The target is a UvrB/UvrC motif-containing protein from Telluribacter, possibly a single domain of it.

Target sequence: MYEYPFEVYTCIVDGTPDNYLCYQLAVALEKEQFELAAYIRDTISQRQQSFEKRVGSCEEEGELIK

Starting antibody Fv, numbered sequentially along each chain: VH: QVKLQQSGAEFVKAGASVKLSCKTSGYSFTILFIHWVKQSPGQGLEWIGEINSRNGKTNYNQKFKGKATLTVDKSSSTAYMHLNSLTSEDSAVYYCTSFFSSSASWGQGTTVTVSS VL: DIELTQSPLSLPVSLGDQASISCTSSQSLVFNPLITLLHWYLQKPGQSPKLLIYTASNRASGVPDRFSGSGSGTDFTLKISRVEAADLGIYFCSQNLDDTSTFGGGTKLEIK

Predicted complex (target, then binder):
């Protein structure tokens, strides 16, 4: 359940530095906010892919960087 | 679970340098931020700095700038901390640690003993 | 730097007691509406610290529910509802806001 429109949460995630996204993902999963957790996981993955064209980043499942 | 294995104890003379290692396993190394923490005898914990294991970008506690240098080697999944110009005040246990997947892993610690 | 002040420095208990440990920050630790960057660790003698609570109130994996964290932007509490022998040791709070991290001075949980 979300207290605000979903776009508020995605805006916050979009502005979050890489070193804190893992905390936000863990909290979203603990709260069973699975749509937000999926958005955060996608954000990590997208930043990893863009960063890998130049440099690296954080990912929970490690799917793209091995 | 991320596992962090640290290098063995160091016994060195004042003025020397030491390079400590922290080898990771259990998850992709490049998704981790590795932090280093000092614990002096009878003292609390002091954060030294962090390194992004993917790109090597660092942040340091101002107190440790010039003393500590953090690096990574992605091919060996290992983070390193170099301590220079050692004094007796550098004698401590040094930990590496990382948070991922609702948990934190800590290395077992490396004891550095600096003799005069 | 953000300073963390813990109290008490030593907390003698009997097994089965409730314990309560305080951590006060010199600045708000709210990073954004989703997370507050305050964490709790337990260090037993001869061991590395172990994470108990992350982001003020969330238990780390495998941590029993008798541990609970709470708090506002500057004042935080760790509660242990029923102390067991395995809970004895030194408790640290930590924060990692603003590109730096600091630790509280520690609270030793020990038998009366």
């Amino acid at each position: 359940m979300y207290e605000y429109p979903f776009e508020v949460y995605t805006c916050i995630v979009d502005g979050t530095p890489d070193n804190y996204l893992c905390y936000q993902l863990a909290v979203a999963l603990e709260k069973e906010q699975f749509e937000l957790a999926a958005y955060i996981r996608d954000t990590i993955s997208q930043r990893q892919q863009s960063f890998e064209k130049r440099v690296g980043s954080c990912e929970e499942e490690g799917e793209l960087i091995k | 679970q991320v596992k962090l294995q640290q290098s063995g104890a160091e016994f060195v003379k004042a003025g020397a340098s030491v390079k400590l290692s922290c080898k990771t396993s259990g998850y992709s190394f490049t998704i981790l931020f590795i932090h280093w923490v000092k614990q002096s005898p009878g003292q609390g914990l002091e954060w030294i700095g962090e390194i992004n294991s993917r790109n090597g970008k660092t942040n340091y506690n101002q107190k440790f700038k010039g003393k500590a240098t953090l690096t990574v080697d992605k091919s060996s999944s290992t983070a390193y901390m170099h301590l220079n110009s050692l004094t007796s005040e550098d004698s401590a246990v040094y930990y590496c640690t990382s948070f991922f997947s609702s948990s934190a892993s800590w290395g077992q610690g490396t004891t550095v003993t600096v003799s005069s | 730097d953000i300073e963390l002040t813990q109290s008490p420095l030593s907390l003698p208990v009997s097994l089965g007691d409730q314990a309560s440990i305080s951590c006060t920050s010199s600045q708000s630790l709210v990073f954004n509406p989703l997370i507050t960057l305050l964490h709790w660790y337990l260090q037993k003698p001869g061991q590395s610290p172990k994470l108990l609570i992350y982001t003020a109130s969330n238990r780390a994996s495998g941590v029993p529910d008798r541990f609970s964290g709470s708090g506002s932007g500057t004042d935080f509490t760790l509660k242990i509802s029923r102390v067991e022998a395995a809970d004895l040791g030194i408790y640290f709070c930590s924060q990692n806001l603003d590109d730096t991290s600091t630790f509280g001075g520690g609270t030793k949980l020990e038998i009366k």

All structures and effects on binding described here are computed, and none has been tested by experiment.

The first candidate carries two VL substitutions, tyrosine in place of Phe31 in CDR-L1 and leucine in place of Asn96 in CDR-L3. The predicted effect is neutral. The pose shifts, with the new ring keeping the target's Pro17 and Tyr20 but letting go of Thr16. Leucine trades the asparagine's hydrogen bonds to the target's Tyr20 and Tyr23 for packing against Tyr20. Gains and losses may cancel, and the starting design remains the incumbent.

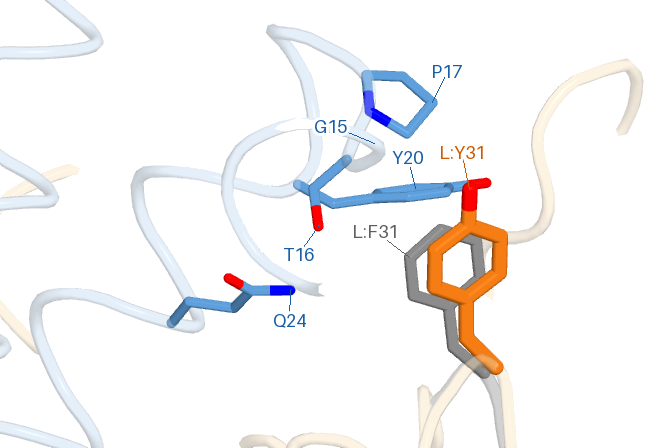
Tyrosine in place of VL Phe31 near the target's Thr16, Pro17 and Tyr20, with the old side chain gray, the new one orange and target residues blue. In every panel, a dashed line is a polar contact in that particular model; the text goes by what most predictions agree on, which may be fewer bonds.

Threonine in place of VL Asn96, with no other change, is computed to be unfavorable. Asparagine hydrogen-bonds to the target's Tyr23 and, through a backbone bond, to Tyr20, whereas this candidate finds no reliable pose. Lost hydrogen bonds may not be the whole story, since the leucine candidate also lacks them. Threonine may be too short to offer packing in exchange.

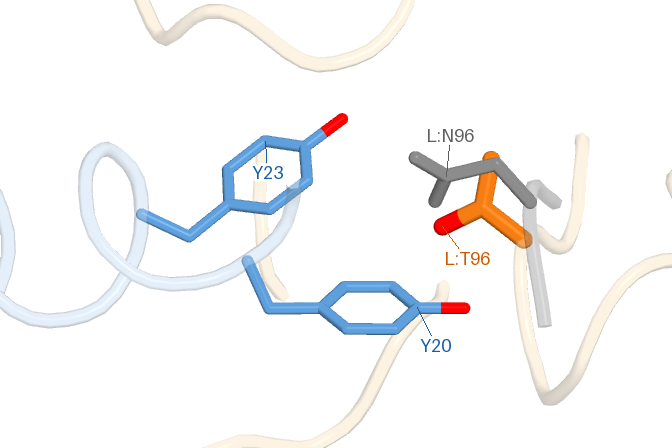
Threonine in place of VL Asn96, with the target's Tyr20 and Tyr23.

With tryptophan in place of VL Phe31, the design underperforms in silico. Phenylalanine rests against Thr16, Pro17 and Tyr20 in a target loop, but the model cannot place the new complex with confidence. A double ring may be too bulky for a site that accommodates phenylalanine or tyrosine.

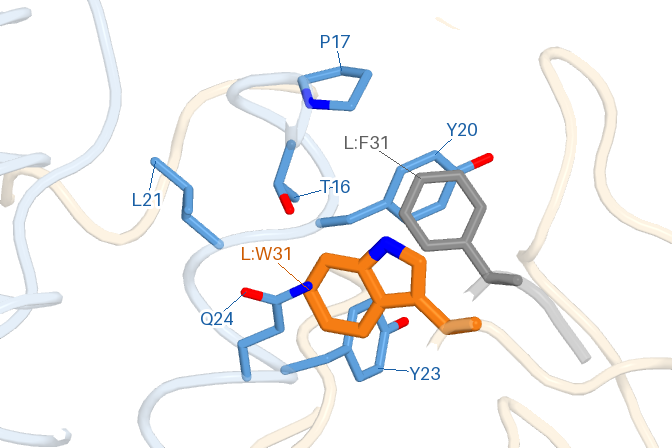
Tryptophan in place of VL Phe31, overlaid on the earlier pose near the target's Thr16, Pro17 and Tyr20.

Glutamine in place of VL Leu37, in CDR-L1, is predicted to be very harmful. Leucine lies against the target's Tyr20 and Tyr23, and without it no dependable binding mode emerges. A polar amide is probably a poor replacement for a hydrocarbon side chain beside these two aromatic rings.

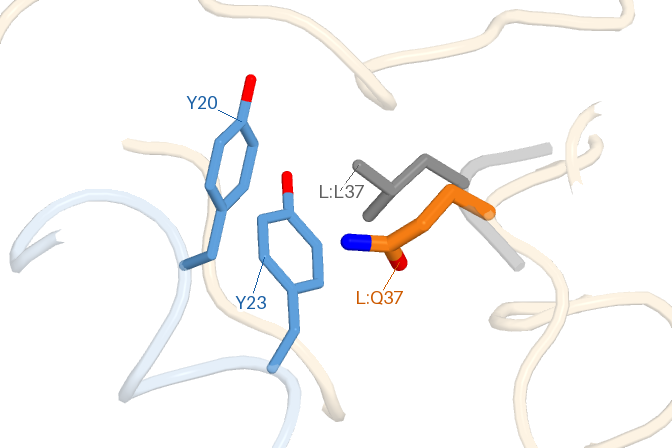
Glutamine in place of VL Leu37, superimposed on the earlier pose with the target's Tyr20 and Tyr23.

When tryptophan goes in place of VL Asn32, also in CDR-L1, the modelled interface deteriorates sharply. The asparagine touches the target's Ile12, which might seem to invite a hydrophobic partner, yet the candidate's pose is uncertain. Crowding or a change in the antibody loop's shape could be responsible.

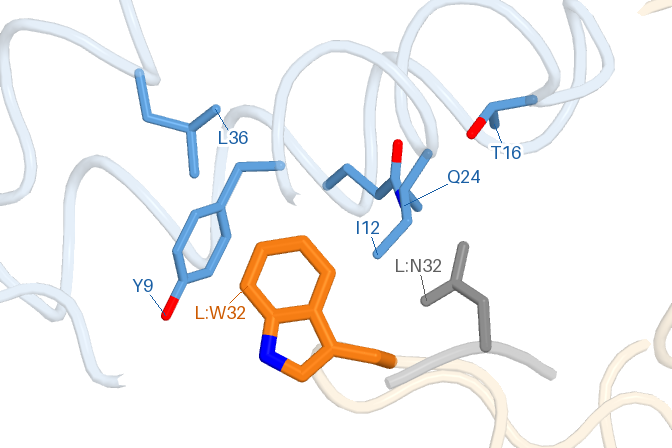
Tryptophan in place of VL Asn32, near the target's Tyr9, Ile12 and Gln24.

Tryptophan in place of VL Asn58, in CDR-L2, is computed to be highly favorable. Asparagine only grazes the target's Val27 and Glu30, while tryptophan settles against both and reaches Lys31. The pose shifts, and the VL framework residue Tyr54 gains a hydrogen bond to Glu30. The broad ring probably suits this helix because it can cover both the valine and the hydrocarbon stems of the charged residues. This candidate becomes the incumbent.

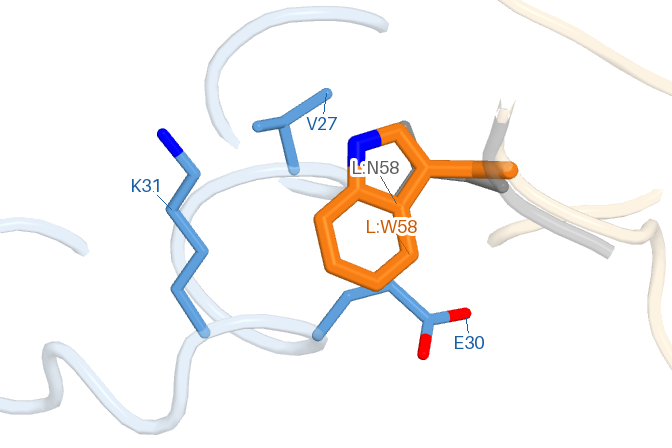
Tryptophan in place of VL Asn58, with the target's Val27, Glu30 and Lys31.

For proline in place of VH Ser101, in CDR-H3, the predicted effect is negative. Serine has no lasting contact with the target, and proline does reach its Cys22 and Ala26. However, the pose moves and three other contacts disappear: VH Phe33 with the target's Asp18, VH Arg54 with Gln48, and VH Phe99 with Cys22. The rigid proline seems to buy local packing at its neighbours' expense.

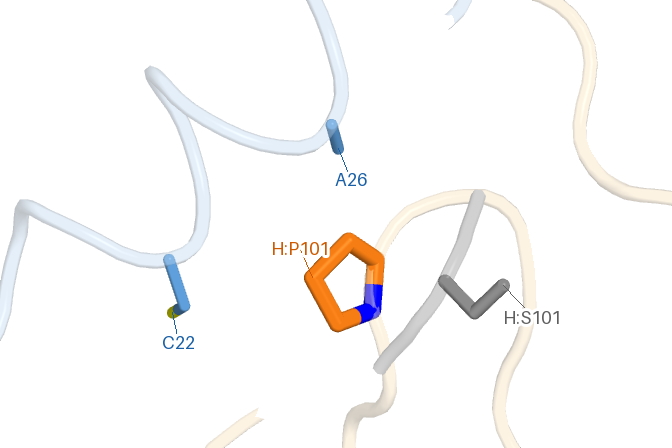
Proline in place of VH Ser101, with the target's Cys22 and Ala26.

Isoleucine in place of VL Leu37 underperforms the incumbent in silico. Both isomers pack against the target's Tyr20 and Tyr23, so the contacts do not explain the difference. Taken with the larger penalty for glutamine, this suggests that the site cares about shape as well as hydrophobicity.

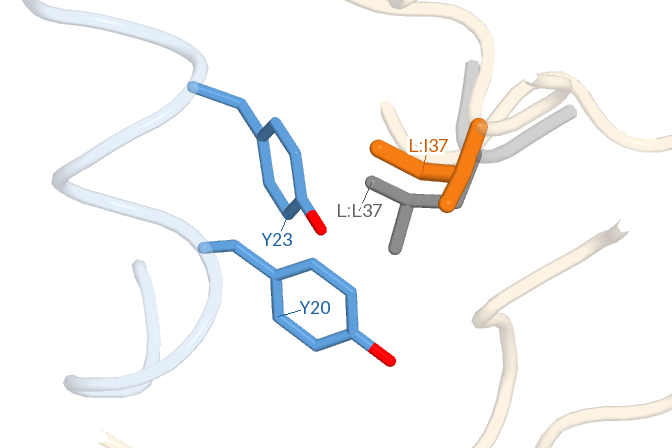
Isoleucine in place of VL Leu37, beside the target's Tyr20 and Tyr23.

The predicted effect of tyrosine in place of VL His39, in CDR-L1, is strongly negative. Histidine sits against the target's Tyr23, whereas the tyrosine candidate yields no trustworthy arrangement of the complex. The longer side chain may not fit the available space.

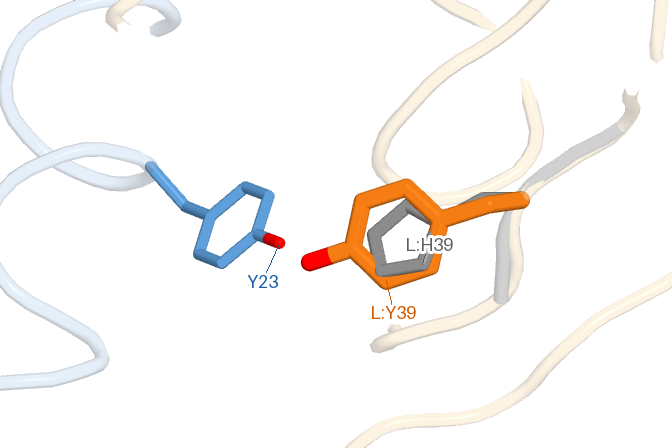
Tyrosine in place of VL His39, laid over the earlier pose with the target's Tyr23.

Leucine in place of VL His39 is computed to be highly unfavorable. It makes only faint contact with the target's Tyr23, where histidine packs against it. Since neither a larger ring nor an aliphatic chain serves, the site may need histidine's particular combination of compactness, flatness and polarity.

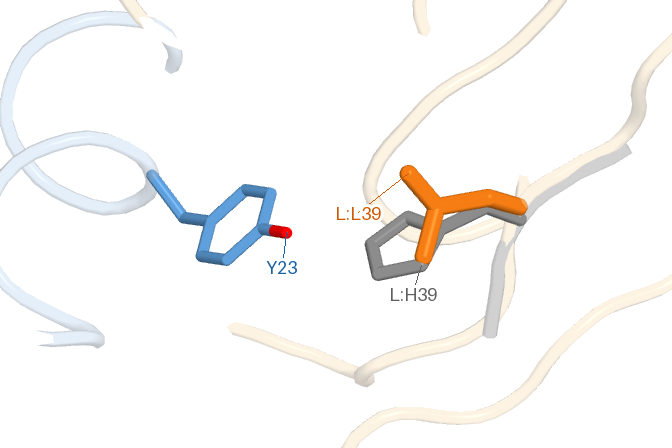
Leucine in place of VL His39, beside the target's Tyr23.

Glycine in place of VH Asn55, in CDR-H2, is predicted to be harmless but no help. Removing the side chain reduces packing against the target's Phe51 to a glancing touch, which suggests that this contact contributes little. The incumbent stays as it is.

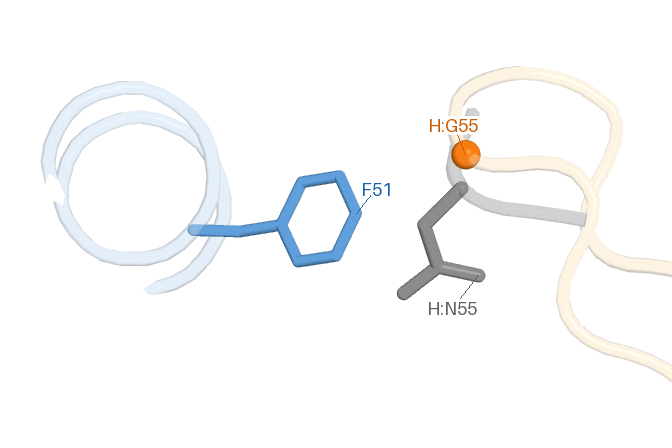
Glycine in place of VH Asn55, near the target's Phe51.

With tyrosine in place of VH Asn52, also in CDR-H2, the modelled interface improves. Asparagine makes no consistent contact, but tyrosine packs against the target's Asp18 and hydrogen-bonds to Gln48. A long ring tipped with a hydroxyl appears well suited to bridging a gap to this polar surface. The substitution joins VL Trp58 in the new incumbent.

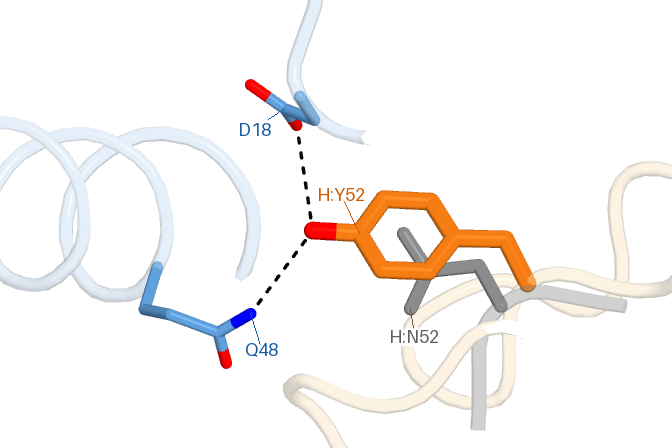
Tyrosine in place of VH Asn52, with the target's Asp18 and Gln48.

Valine in place of both VH Arg54, in CDR-H2, and VH Phe99, in CDR-H3, is predicted to be very harmful. In the incumbent, the arginine forms a salt bridge with the target's Asp18, hydrogen-bonds to the Arg47 backbone and packs against Gln48 and Phe51. Valine keeps only Phe51. At VH position 99, contact with the target's Cys22, Tyr23 and Ala26 shrinks to Tyr23 alone. VH Thr30 also loses its backbone hydrogen bond to Gln48, and VL Thr55 parts from Val27. The smaller side chains probably leave gaps, though the blame cannot be divided between them.

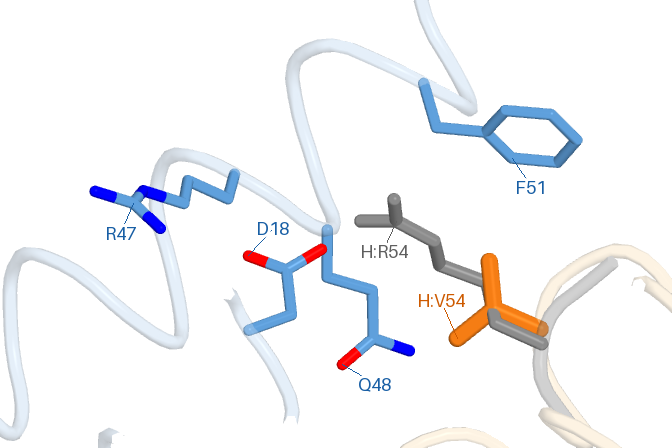
Valine in place of VH Arg54, with the target's Asp18, Arg47, Gln48 and Phe51.

A candidate with glutamate in place of VH Arg54 and isoleucine in place of VL Pro33, in CDR-L1, outperforms the incumbent in silico. Of the arginine's contacts, glutamate retains only packing against the target's Gln48. Isoleucine keeps the proline's contact with the target's Ile12 and adds Tyr4. Elsewhere, VH Glu50 gains a hydrogen bond to Asn19 and VL Ile35 reaches Val27, while VH Thr30 loses a hydrogen bond to Gln48. The wider hydrophobic contact may help, but neither substitution is tested alone. The arginine's salt bridge appears dispensable in this setting, and both substitutions pass into the incumbent.

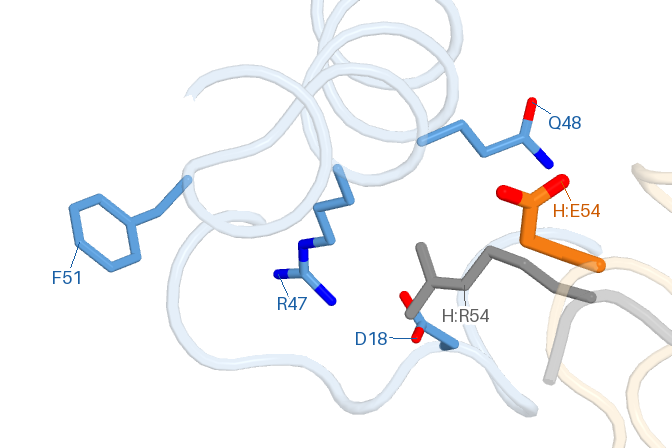
Glutamate in place of VH Arg54, with the target's Asp18, Arg47, Gln48 and Phe51.

Threonine in place of VH Phe33, in CDR-H1, together with tyrosine in place of VL Asp99, in CDR-L3, makes the modelled interface deteriorate severely. Threonine keeps the phenylalanine's contact with the target's Asn19 but loses Asp18. The new tyrosine preserves a backbone hydrogen bond to the target's Tyr20 and touches Pro17, but lacks the aspartate's hydrogen bond to Asn19. VH Glu50 loses its bond to Asn19 too, and VH Tyr52 packs against Asn19 and switches its hydrogen bond there from Gln48. The pair seems to disrupt the network around this target loop, and either substitution could be responsible.

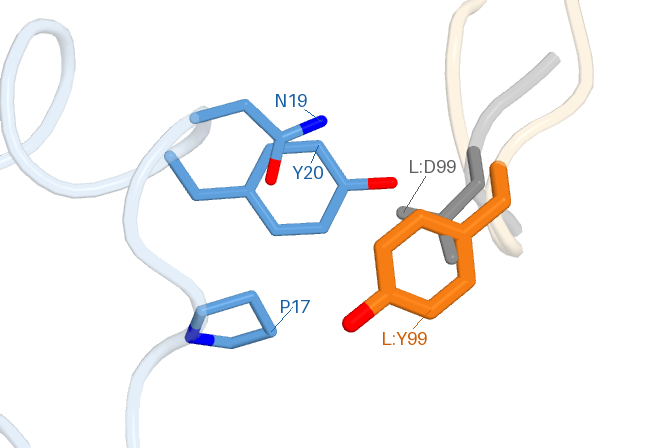
Tyrosine in place of VL Asp99, with the target's Pro17, Asn19 and Tyr20.

Tyrosine in place of VL Ile35, in CDR-L1, has a negative predicted effect. Isoleucine contacts the target's Tyr23, Gln24 and Val27, and tyrosine misses Tyr23. Its neighbours also change partners, with VL Phe31 moving from Pro17 to Thr16 and VL Leu34 from Gln24 to Tyr4. The larger ring probably nudges the loop out of its fit against the target.

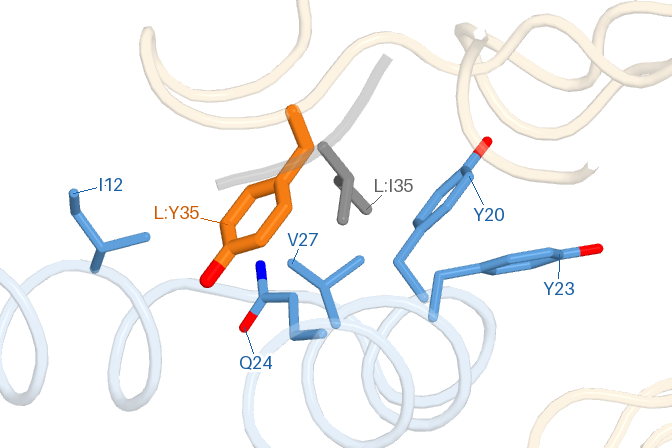
Tyrosine in place of VL Ile35, near the target's Tyr23, Gln24 and Val27.

Combining glutamine in place of VH Tyr52 with isoleucine in place of VL Phe31 is computed to be strongly unfavorable. Glutamine merely brushes the target's Asp18 and lacks the tyrosine's hydrogen bond to Gln48. Isoleucine holds on to the target's Tyr20 but loses Pro17. Both sites give up an aromatic ring and some reach, so both may contribute.

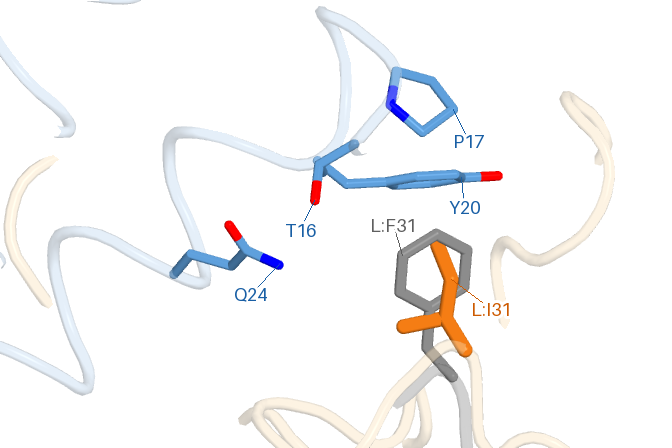
Isoleucine in place of VL Phe31, near the target's Pro17 and Tyr20.

The best design overall is therefore the incumbent carrying VH Tyr52, VH Glu54, VL Ile33 and VL Trp58. It greatly outperforms the starting design in silico, and its interface is modelled with confidence.

Final sequences: VH: QVKLQQSGAEFVKAGASVKLSCKTSGYSFTILFIHWVKQSPGQGLEWIGEIYSENGKTNYNQKFKGKATLTVDKSSSTAYMHLNSLTSEDSAVYYCTSFFSSSASWGQGTTVTVSS VL: DIELTQSPLSLPVSLGDQASISCTSSQSLVFNILITLLHWYLQKPGQSPKLLIYTASWRASGVPDRFSGSGSGTDFTLKISRVEAADLGIYFCSQNLDDTSTFGGGTKLEIK

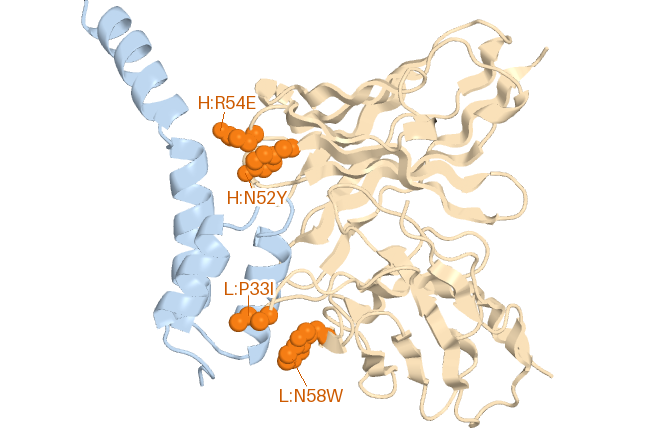
The whole final complex, with the target pale blue, the binder pale orange and the side chains that differ from the start shown as orange spheres.

The predictions favor a closely fitted core around the target's Tyr20 and Tyr23, with leucine at VL 37, histidine at VL 39 and a hydrogen-bonding asparagine at VL 96. Nearby, they favor a single aromatic ring at VL 31 for the target's Pro17 and Tyr20, and isoleucine at VL 35 for Tyr23, Gln24 and Val27.

The computed gains come from extending that footprint. The clearest is tryptophan at VL 58, covering the target's Val27, Glu30 and Lys31, followed by tyrosine at VH 52, spanning Asp18 and Gln48. Isoleucine at VL 33 and glutamate at VH 54 are supported only as a pair. Evidence from paired substitutions also favors keeping phenylalanine at VH 33 and VH 99, and aspartate at VL 99 as a partner for the target's Asn19.

The models argue against extra bulk where contact already exists, namely tryptophan at VL 31 or 32 and tyrosine at VL 35 or 39. They also disfavor proline at VH 101, threonine at VL 96, leucine at VL 39, and glutamine or even isoleucine at VL 37. On this target, large rings are predicted to pay off where the original side chain falls short of the surface.